Scientist: The target, the cell fate regulator YlbF, offers helices where oily side chains lie among charged ones. How does a nanobody cover the former while accommodating the latter? Here are the sequences.

Target: MRVIEFAKQLGKALAESDEFQKYQQAKQVLDQHEAARVMLDDFRKKQMEYERKKLNGDQLLQPYEEELRKLSAVIGLNPYIREYLMAEFQFSSLMMEVQKIIGKAVGLEMPELENGAGMNAP

Starting nanobody: EVQLVESGGGVVQPGGSLRLSCVASRIFSLYQVLAWYRQTPGNQRDWLATIIFFNFTFYADSVKGRFTVSRDNAKNTVYLQMNSLRPEDTALYYCRDGMGRYWGQGTLVTVSS

Folding the sequences together gives this model.
């Protein structure tokens, strides 16, 4: 009960944060500009397919990577996409700090100090 | 999480230039957001620049037009090109994955005569 109550308070504080408010505003503006939203959605679909091909060990990924590079340059000029992605980054950074605080408190430190984590995995 | 190591710091005169490097232990994913920060003693770390995807860049007002962030995925490296350096740019500089929780040692930049 006490843990859940503090979690609710944390959720409220996050929802009231400048980072979240700016993120919500940027998302709302992006959603109102359908051409920009569709352009970002199309880029993210292609990005997902590229990452899937890479995970499957597909060869000759360079043409797909070049297409994504060209698309990234184009979407990077769009002010609604730019604002949304920066706000998303800032809110994600806040969320990562919260997760760090919680993890440290319960001893779930990140394993970045693990030397060759794959070599020592059980 | 990718381990990142900063380098390229040093002593330069005002108006000078310096290029910092941030080298990753593994190949960068396109999903990774990489950012540069700096810190002076007794202060919080200040965000400077972010690169998203290949070339989607953002800058803090204090460095816009003077600093340029770029990445070379083949070398697993992100760069911070710093031009027109001022004494107030003296700080310890850090790079970080936007999903990362920990800071490295950083690289020291000193701008003085």
């Amino acid at each position: 009960m006490r843990v859940i109550e503090f979690a609710k308070q944390l959720g409220k504080a996050l929802a009231e944060s400048d980072e979240f408010q700016k993120y919500q505003q940027a998302k709302q503006v992006l959603d109102q500009h359908e051409a920009a939203r569709v352009m970002l959605d199309d880029f993210r679909k292609k990005q997902m397919e590229y990452e899937r091909k890479k995970l499957n060990g597909d060869q000759l990924l360079q043409p797909y990577e070049e297409e994504l590079r060209k698309l990234s340059a184009v979407i990077g000029l769009n002010p609604y996409i730019r604002e949304y992605l920066m706000a998303e980054f800032q809110f994600s950074s806040l969320m990562m700090e919260v997760q760090k605080i919680i993890g440290k408190a319960v001893g779930l430190e990140m394993p970045e100090l693990e030397n060759g984590a794959g070599m020592n995995a059980p | 999480e990718v381990q990142l190591v900063e380098s390229g710091g040093g002593v330069v005169q005002p108006g000078g230039s310096l290029r910092l490097s941030c080298v990753a232990s593994r190949i960068f994913s396109l999903y990774q957001v990489l950012a540069w920060y700096r810190q002076t003693p007794g202060n919080q770390r200040d965000w400077l620049a972010t690169i998203i995807f290949f070339n989607f860049t953002f800058y803090a007002d204090s460095v816009k037009g003077r600093f340029t962030v770029s990445r070379d995925n083949a070398k697993n490296t992100v760069y911070l090109q710093m031009n027109s350096l001022r004494p107030e740019d003296t700080a310890l500089y850090y790079c970080r994955d936007g999903m990362g929780r920990y800071w490295g040692q950083g690289t020291l930049v000193t701008v003085s005569s």

Colleague: Structures and binding effects here are all computed, not measured. Numbering runs sequentially along each chain, not by an antibody scheme. Every mutation is in the binder, made on the best design so far.

Scientist: Does Phe53Leu + Phe54Trp weaken or strengthen predicted binding?

Colleague: It weakens it. In the binder's CDR2 loop, Phe53 rests on the target's Phe43 and Gln47, and Phe54 on Glu65, Leu68 and Arg69. The variant has no reliable pose, so its contacts can't explain the loss.

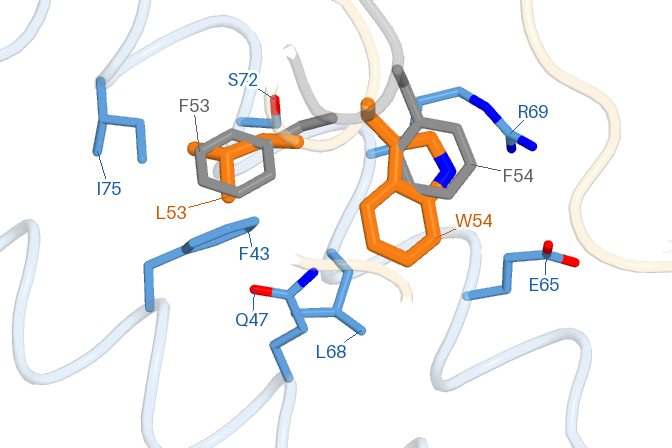
Phe53Leu + Phe54Trp near target Phe43, Gln47 and Leu68, with old side chains gray, new ones orange and target residues blue. Here and below, any dashes link polar atoms that lie close in one sampled model; the description keeps to bonds found in a majority of the models.

Scientist: Is Ile52Leu + Phe58Leu a predicted upgrade?

Colleague: No, a large downgrade. These CDR2 residues cover neighboring spots: Ile52 meets target Leu85, and Phe58 meets Arg82 and Met86. Leucine stays oily but changes the shape, which may matter, though the variant's placement is uncertain.

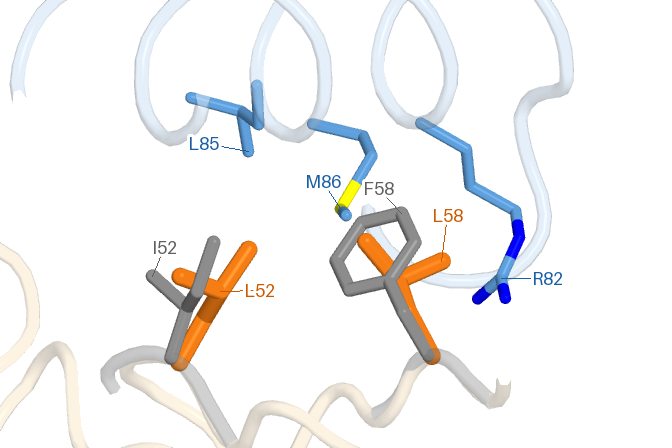
Ile52Leu + Phe58Leu laid onto the earlier pose, beside target Arg82, Leu85 and Met86.

Scientist: Pick the word for Tyr31Asn + Phe56Tyr: is modelled binding stronger or weaker?

Colleague: Much weaker. Tyr31, in CDR1, lies against target Gln47 and Glu51, while Phe56 covers Gly76, Arg82 and Leu85. One mutation removes a ring and the other adds a hydroxyl, but without a trustworthy pose I can't separate them.

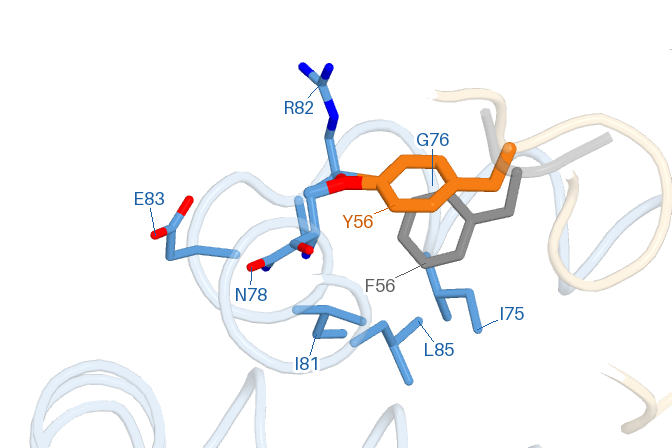
Phe56Tyr near target Gly76, Arg82 and Leu85.

Scientist: With Phe58Leu + Arg101Gly, is the binder expected to become less sticky?

Colleague: Yes, far less. Phe58 loses its ring, and CDR3's Arg101 loses the side chain that leans on target Lys100. Again, no dependable pose emerges.

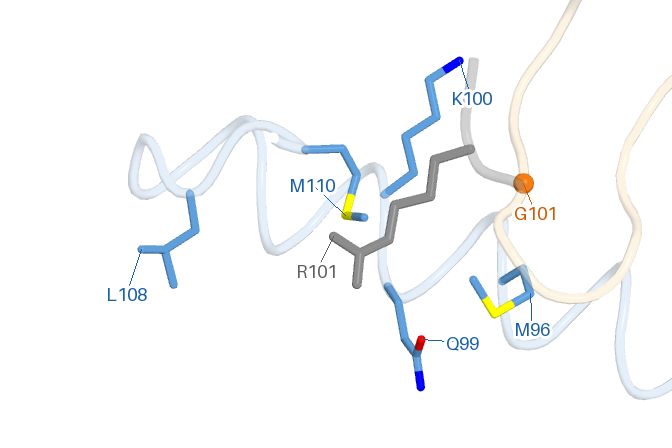
Arg101Gly laid onto the earlier pose, near target Met96 and Lys100.

Scientist: Does Ser29Arg + Phe53Ser weaken or strengthen binding in the model?

Colleague: It strengthens it, giving a new best design so far. Binder position 29 trades a hydrogen bond to target Glu51 for packing against it, and the opposite charges may help. Ser53 still touches Phe43 and now hydrogen-bonds to Gln47. Binder Leu30 also reaches Gln47, and Phe56 reaches Phe43.

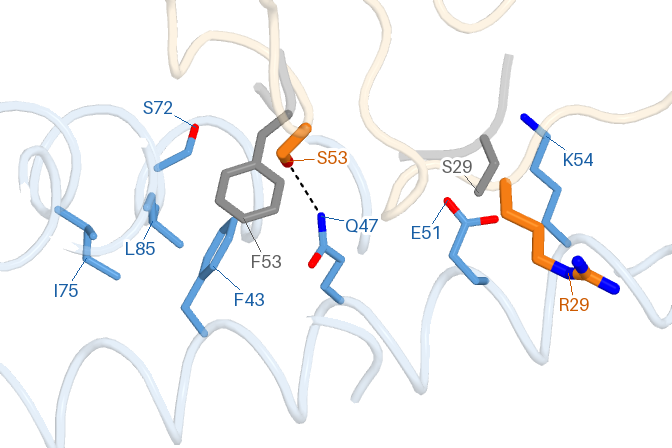
Ser29Arg + Phe53Ser near target Phe43, Gln47 and Glu51.

Scientist: Is Leu30Ser + Phe54Trp an upgrade?

Colleague: Yes, a predicted upgrade, and it carries forward. Ser30 keeps leucine's packing and backbone bond to target Glu51, adding a side-chain hydrogen bond there and a backbone one to Gln47. Trp54's larger ring retains the phenylalanine's partners and extends to target Tyr50. Either could outweigh binder Ser53 slipping off Phe43.

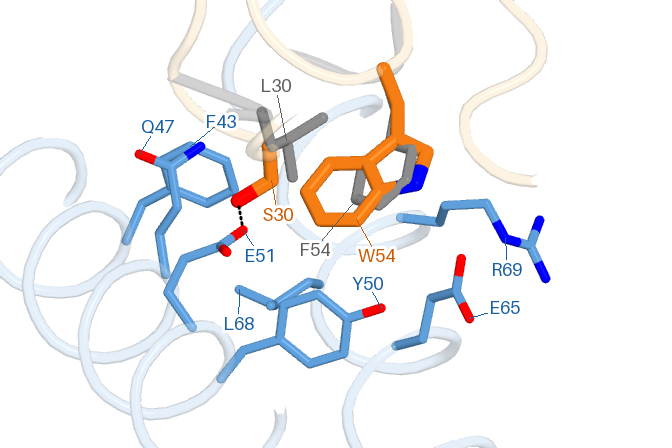
Leu30Ser + Phe54Trp near target Gln47, Tyr50, Glu51 and Leu68.

Scientist: For Val33Thr + Ile52Leu, is predicted binding stronger or weaker?

Colleague: Far weaker. Thr33 sits on target Phe89 as valine does, but position 52 moves from grazing Leu85 to pressing on Phe89. The pose shifts, costing the binder Arg29's contact with Glu51 and Ser30's backbone bonds to the target.

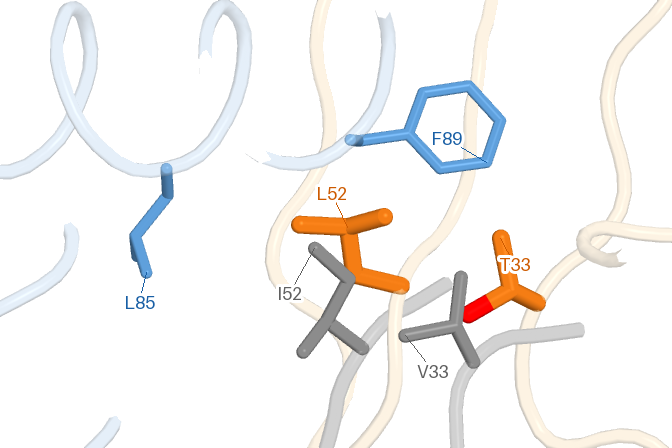
Val33Thr + Ile52Leu beside target Leu85 and Phe89.

Scientist: Would Tyr31Asp + Phe58Leu + Gly100Asn make the binder less sticky?

Colleague: Yes, less sticky in the prediction. Asp31 replaces packing on target Met48 and Glu51 with a negative charge near Glu51, probably repelling it. Leu58 keeps Met86 but loses Arg82, Asn100 finds no lasting partner, and the binder shifts.

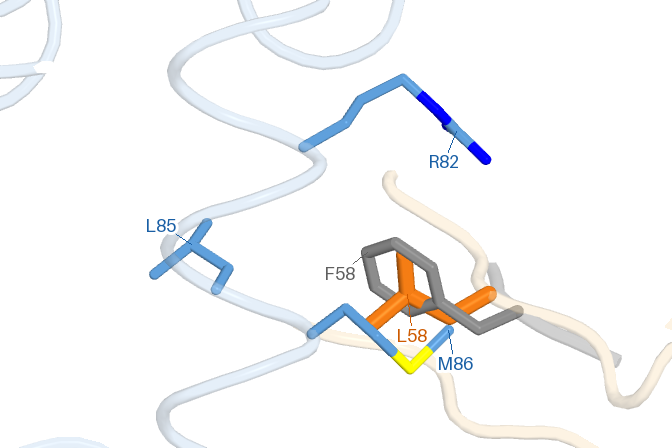
Phe58Leu beside target Arg82, Leu85 and Met86.

Scientist: Does Thr57Gln + Gly100Glu + Tyr102Leu weaken or strengthen computed binding?

Colleague: It weakens it, and the pose moves. Gln57 preserves the backbone hydrogen bond to target Arg82, and Glu100 engages nothing consistently. Leu102 gives up tyrosine's hydrogen bond to the target's Met110 backbone and its packing on Pro111, a plausible cost.

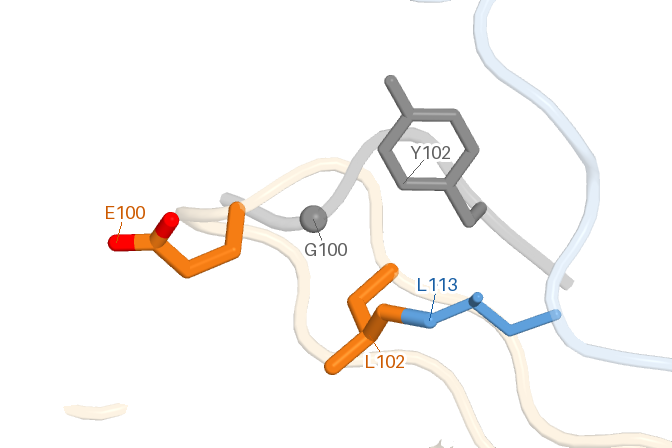
Gly100Glu + Tyr102Leu near target Leu113, with the old binder laid onto the new pose.

Scientist: Is Val33Thr + Ser53Leu + Phe56Ile an upgrade?

Colleague: Yes, the model makes it the best design so far. Thr33 stays on target Phe89. Leu53 exchanges the hydrogen bond to Gln47 for oily contact with Phe43. Ile56 releases Phe43 and Ser72 but holds Ile75, Gly76 and Leu85, and binder Ile52 settles onto Leu85. Perhaps these side chains fit together better, though none earns the credit alone.

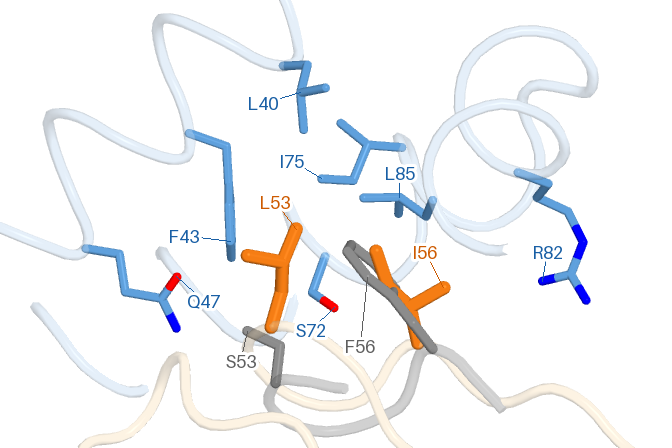
Ser53Leu + Phe56Ile near target Phe43, Ile75 and Leu85.

Scientist: Stronger or weaker predicted binding for Ile52Leu + Phe58Leu + Arg101Gly?

Colleague: Much weaker. Leu52 stays on target Leu85, Leu58 swaps Arg82 for Leu85, and Gly101 loses arginine's contact with Met96. The binder shifts, separating its Leu53 from Phe43, Trp54 from Arg69 and Asn55 from Ser72.

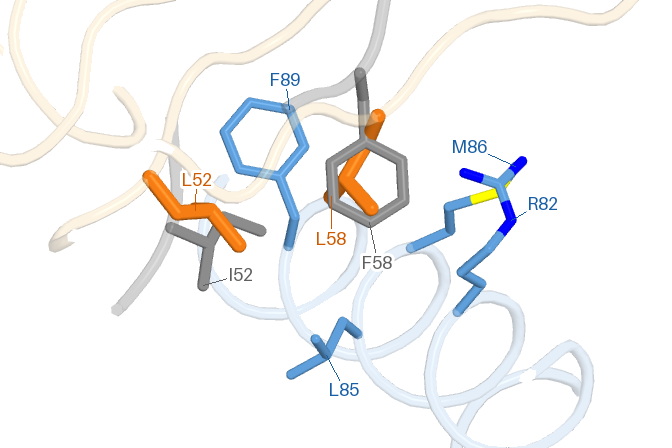
Ile52Leu + Phe58Leu among target Arg82, Leu85, Met86 and Phe89.

Scientist: With just Ile52Leu + Phe58Leu on the current design, does the binder become less sticky?

Colleague: Yes, far less by prediction, so the drop doesn't require losing Arg101. Both leucines meet target Leu85, the pose moves, and binder Leu53 and Asn55 again lose their hold on Phe43 and Ser72. I infer that the pair seats CDR2 differently.

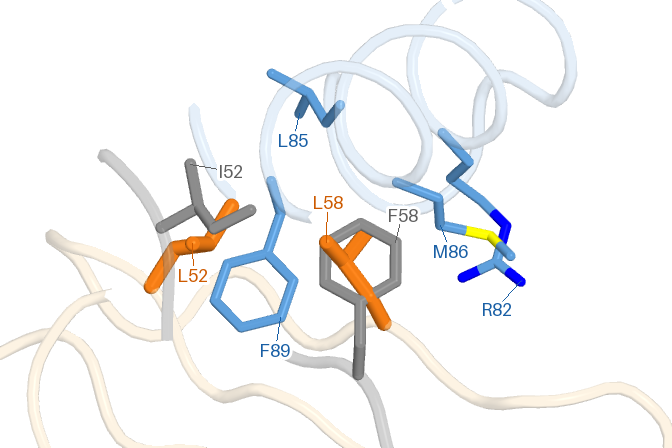
Ile52Leu + Phe58Leu near target Arg82, Leu85 and Met86.

Scientist: Does Tyr31Asp + Phe58Leu weaken or strengthen modelled binding?

Colleague: It weakens it. Asp31 hydrogen-bonds to target Gln47 but puts like charge beside Glu51, where tyrosine packs. Leu58 again leaves Arg82 for Leu85, while binder Thr33 and Ile52 come off Phe89 and Leu85.

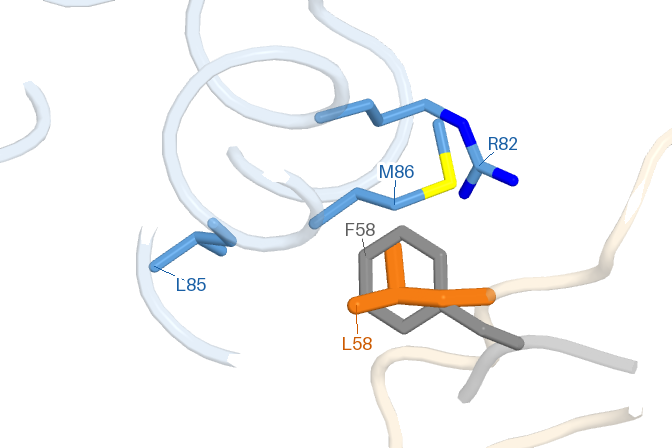
Phe58Leu next to target Arg82, Leu85 and Met86.

Scientist: Is Ile52Leu + Phe58Leu + Gly100Asn an upgrade?

Colleague: No, a steep predicted downgrade. Asn100 gains packing on target Met96, but Leu52 only brushes Leu85 and Leu58 loses Arg82. The shifted CDR2 also gives up contacts with Phe43, Arg69 and Ser72.

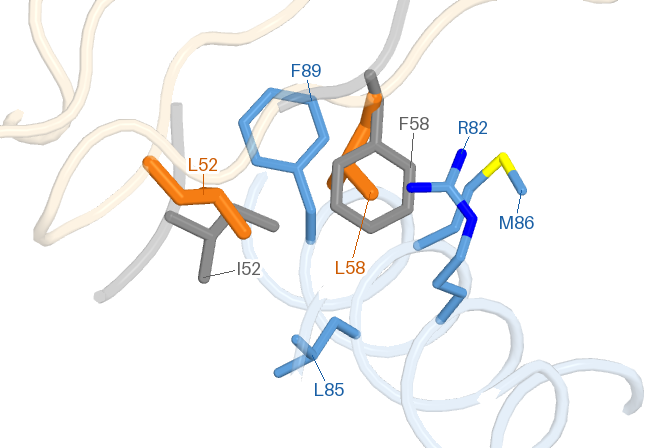
Ile52Leu + Phe58Leu beside target Arg82, Leu85, Met86 and Phe89.

Scientist: Should Ile52Leu + Met99Thr + Gly100Asn bind more strongly or more weakly?

Colleague: More weakly, the model says. Position 52 still meets target Leu85, and CDR3 positions 99 and 100 only skim Met96 before and after. The contacts don't explain this loss.

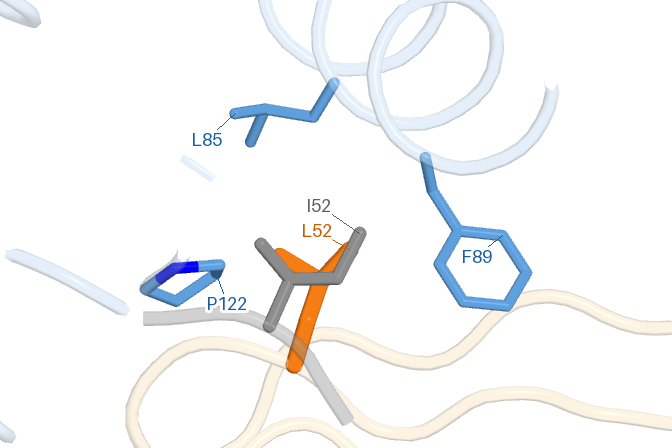
Ile52Leu near target Leu85 and Phe89.

Scientist: Does Tyr31Ala + Asn55Pro leave the binder less sticky?

Colleague: Yes, much less in the calculation. Ala31 hardly reaches target Gln47 and Glu51, which tyrosine covers. Pro55 touches Ser72 and Ala73 but loses asparagine's hydrogen bond to Ser72, and its ring restricts the backbone. Either mutation could be responsible.

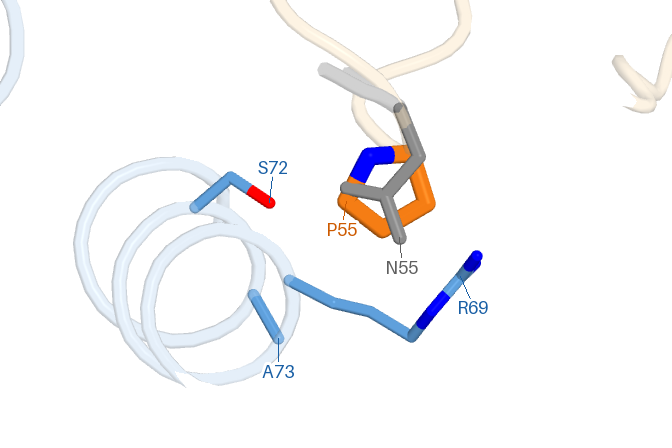
Asn55Pro beside target Arg69, Ser72 and Ala73.

Scientist: Does Ile52Leu + Gly98Ala + Gly100Asn weaken or strengthen predicted binding?

Colleague: It weakens it, though Leu52 keeps target Leu85 and Ala98 gains Phe89. Asn100, like glycine, just grazes Met96. Nothing in those contacts accounts for the decline.

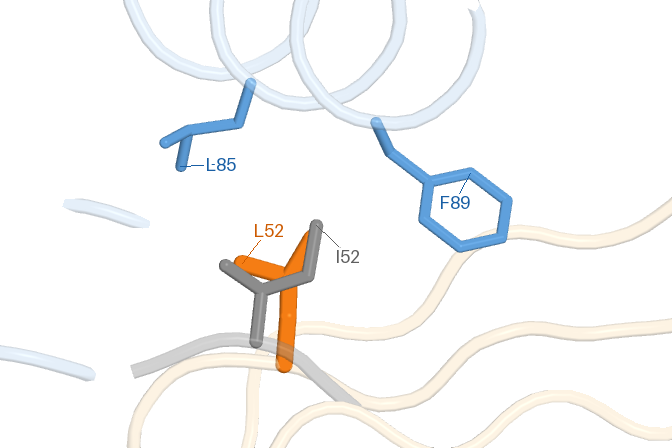
Ile52Leu beside target Leu85 and Phe89.

Scientist: Which design comes out best overall?

Colleague: The one carrying Ser29Arg + Leu30Ser + Val33Thr + Phe53Leu + Phe54Trp + Phe56Ile. It is predicted to bind far better than the start, with a confidently modelled interface.

Its sequence: EVQLVESGGGVVQPGGSLRLSCVASRIFRSYQTLAWYRQTPGNQRDWLATIILWNITFYADSVKGRFTVSRDNAKNTVYLQMNSLRPEDTALYYCRDGMGRYWGQGTLVTVSS

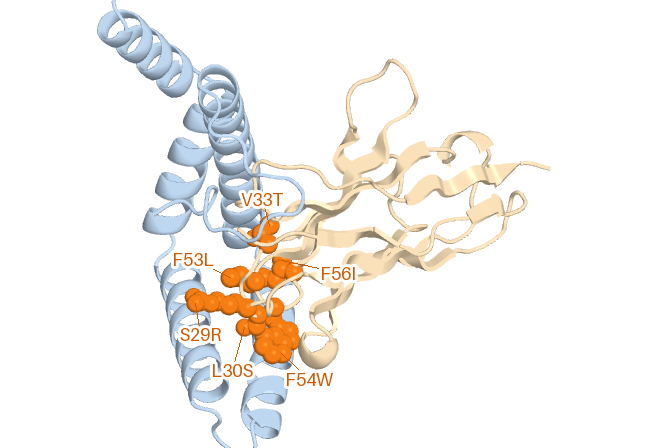
The whole final complex, target pale blue and binder pale orange, with side chains that differ from the start as orange spheres.

Scientist: So what does this target want from a binder?

Colleague: The predictions favor a closely fitted, largely hydrophobic CDR2: Leu53 on target Phe43, the broad Trp54 ring reaching Tyr50, Leu68 and Arg69, Ile52 and Ile56 on Leu85, and aromatic Phe58 across Arg82 and Met86. Binder Thr33, Ala35, Thr50 and framework Trp47 gather around target Phe89.

Polar groups complete the fit. Binder Arg29, Ser30 and Tyr31 offer target Glu51 a positive charge, a hydrogen bond and a ring. Asn55 bonds to target Ser72, and Thr57's backbone to Arg82. In CDR3, Arg101 and Tyr102 rest on target Met96 and Glu109.

The predictions disfavor leucine at binder positions 52 or 58, especially both, and small or acidic replacements for Tyr31. Variants that replace Gly100 or Tyr102, or put proline at 55, also lose ground. Since mutations always come in groups, these are patterns rather than isolated effects, but they suggest that side-chain shape matters here as well as oiliness.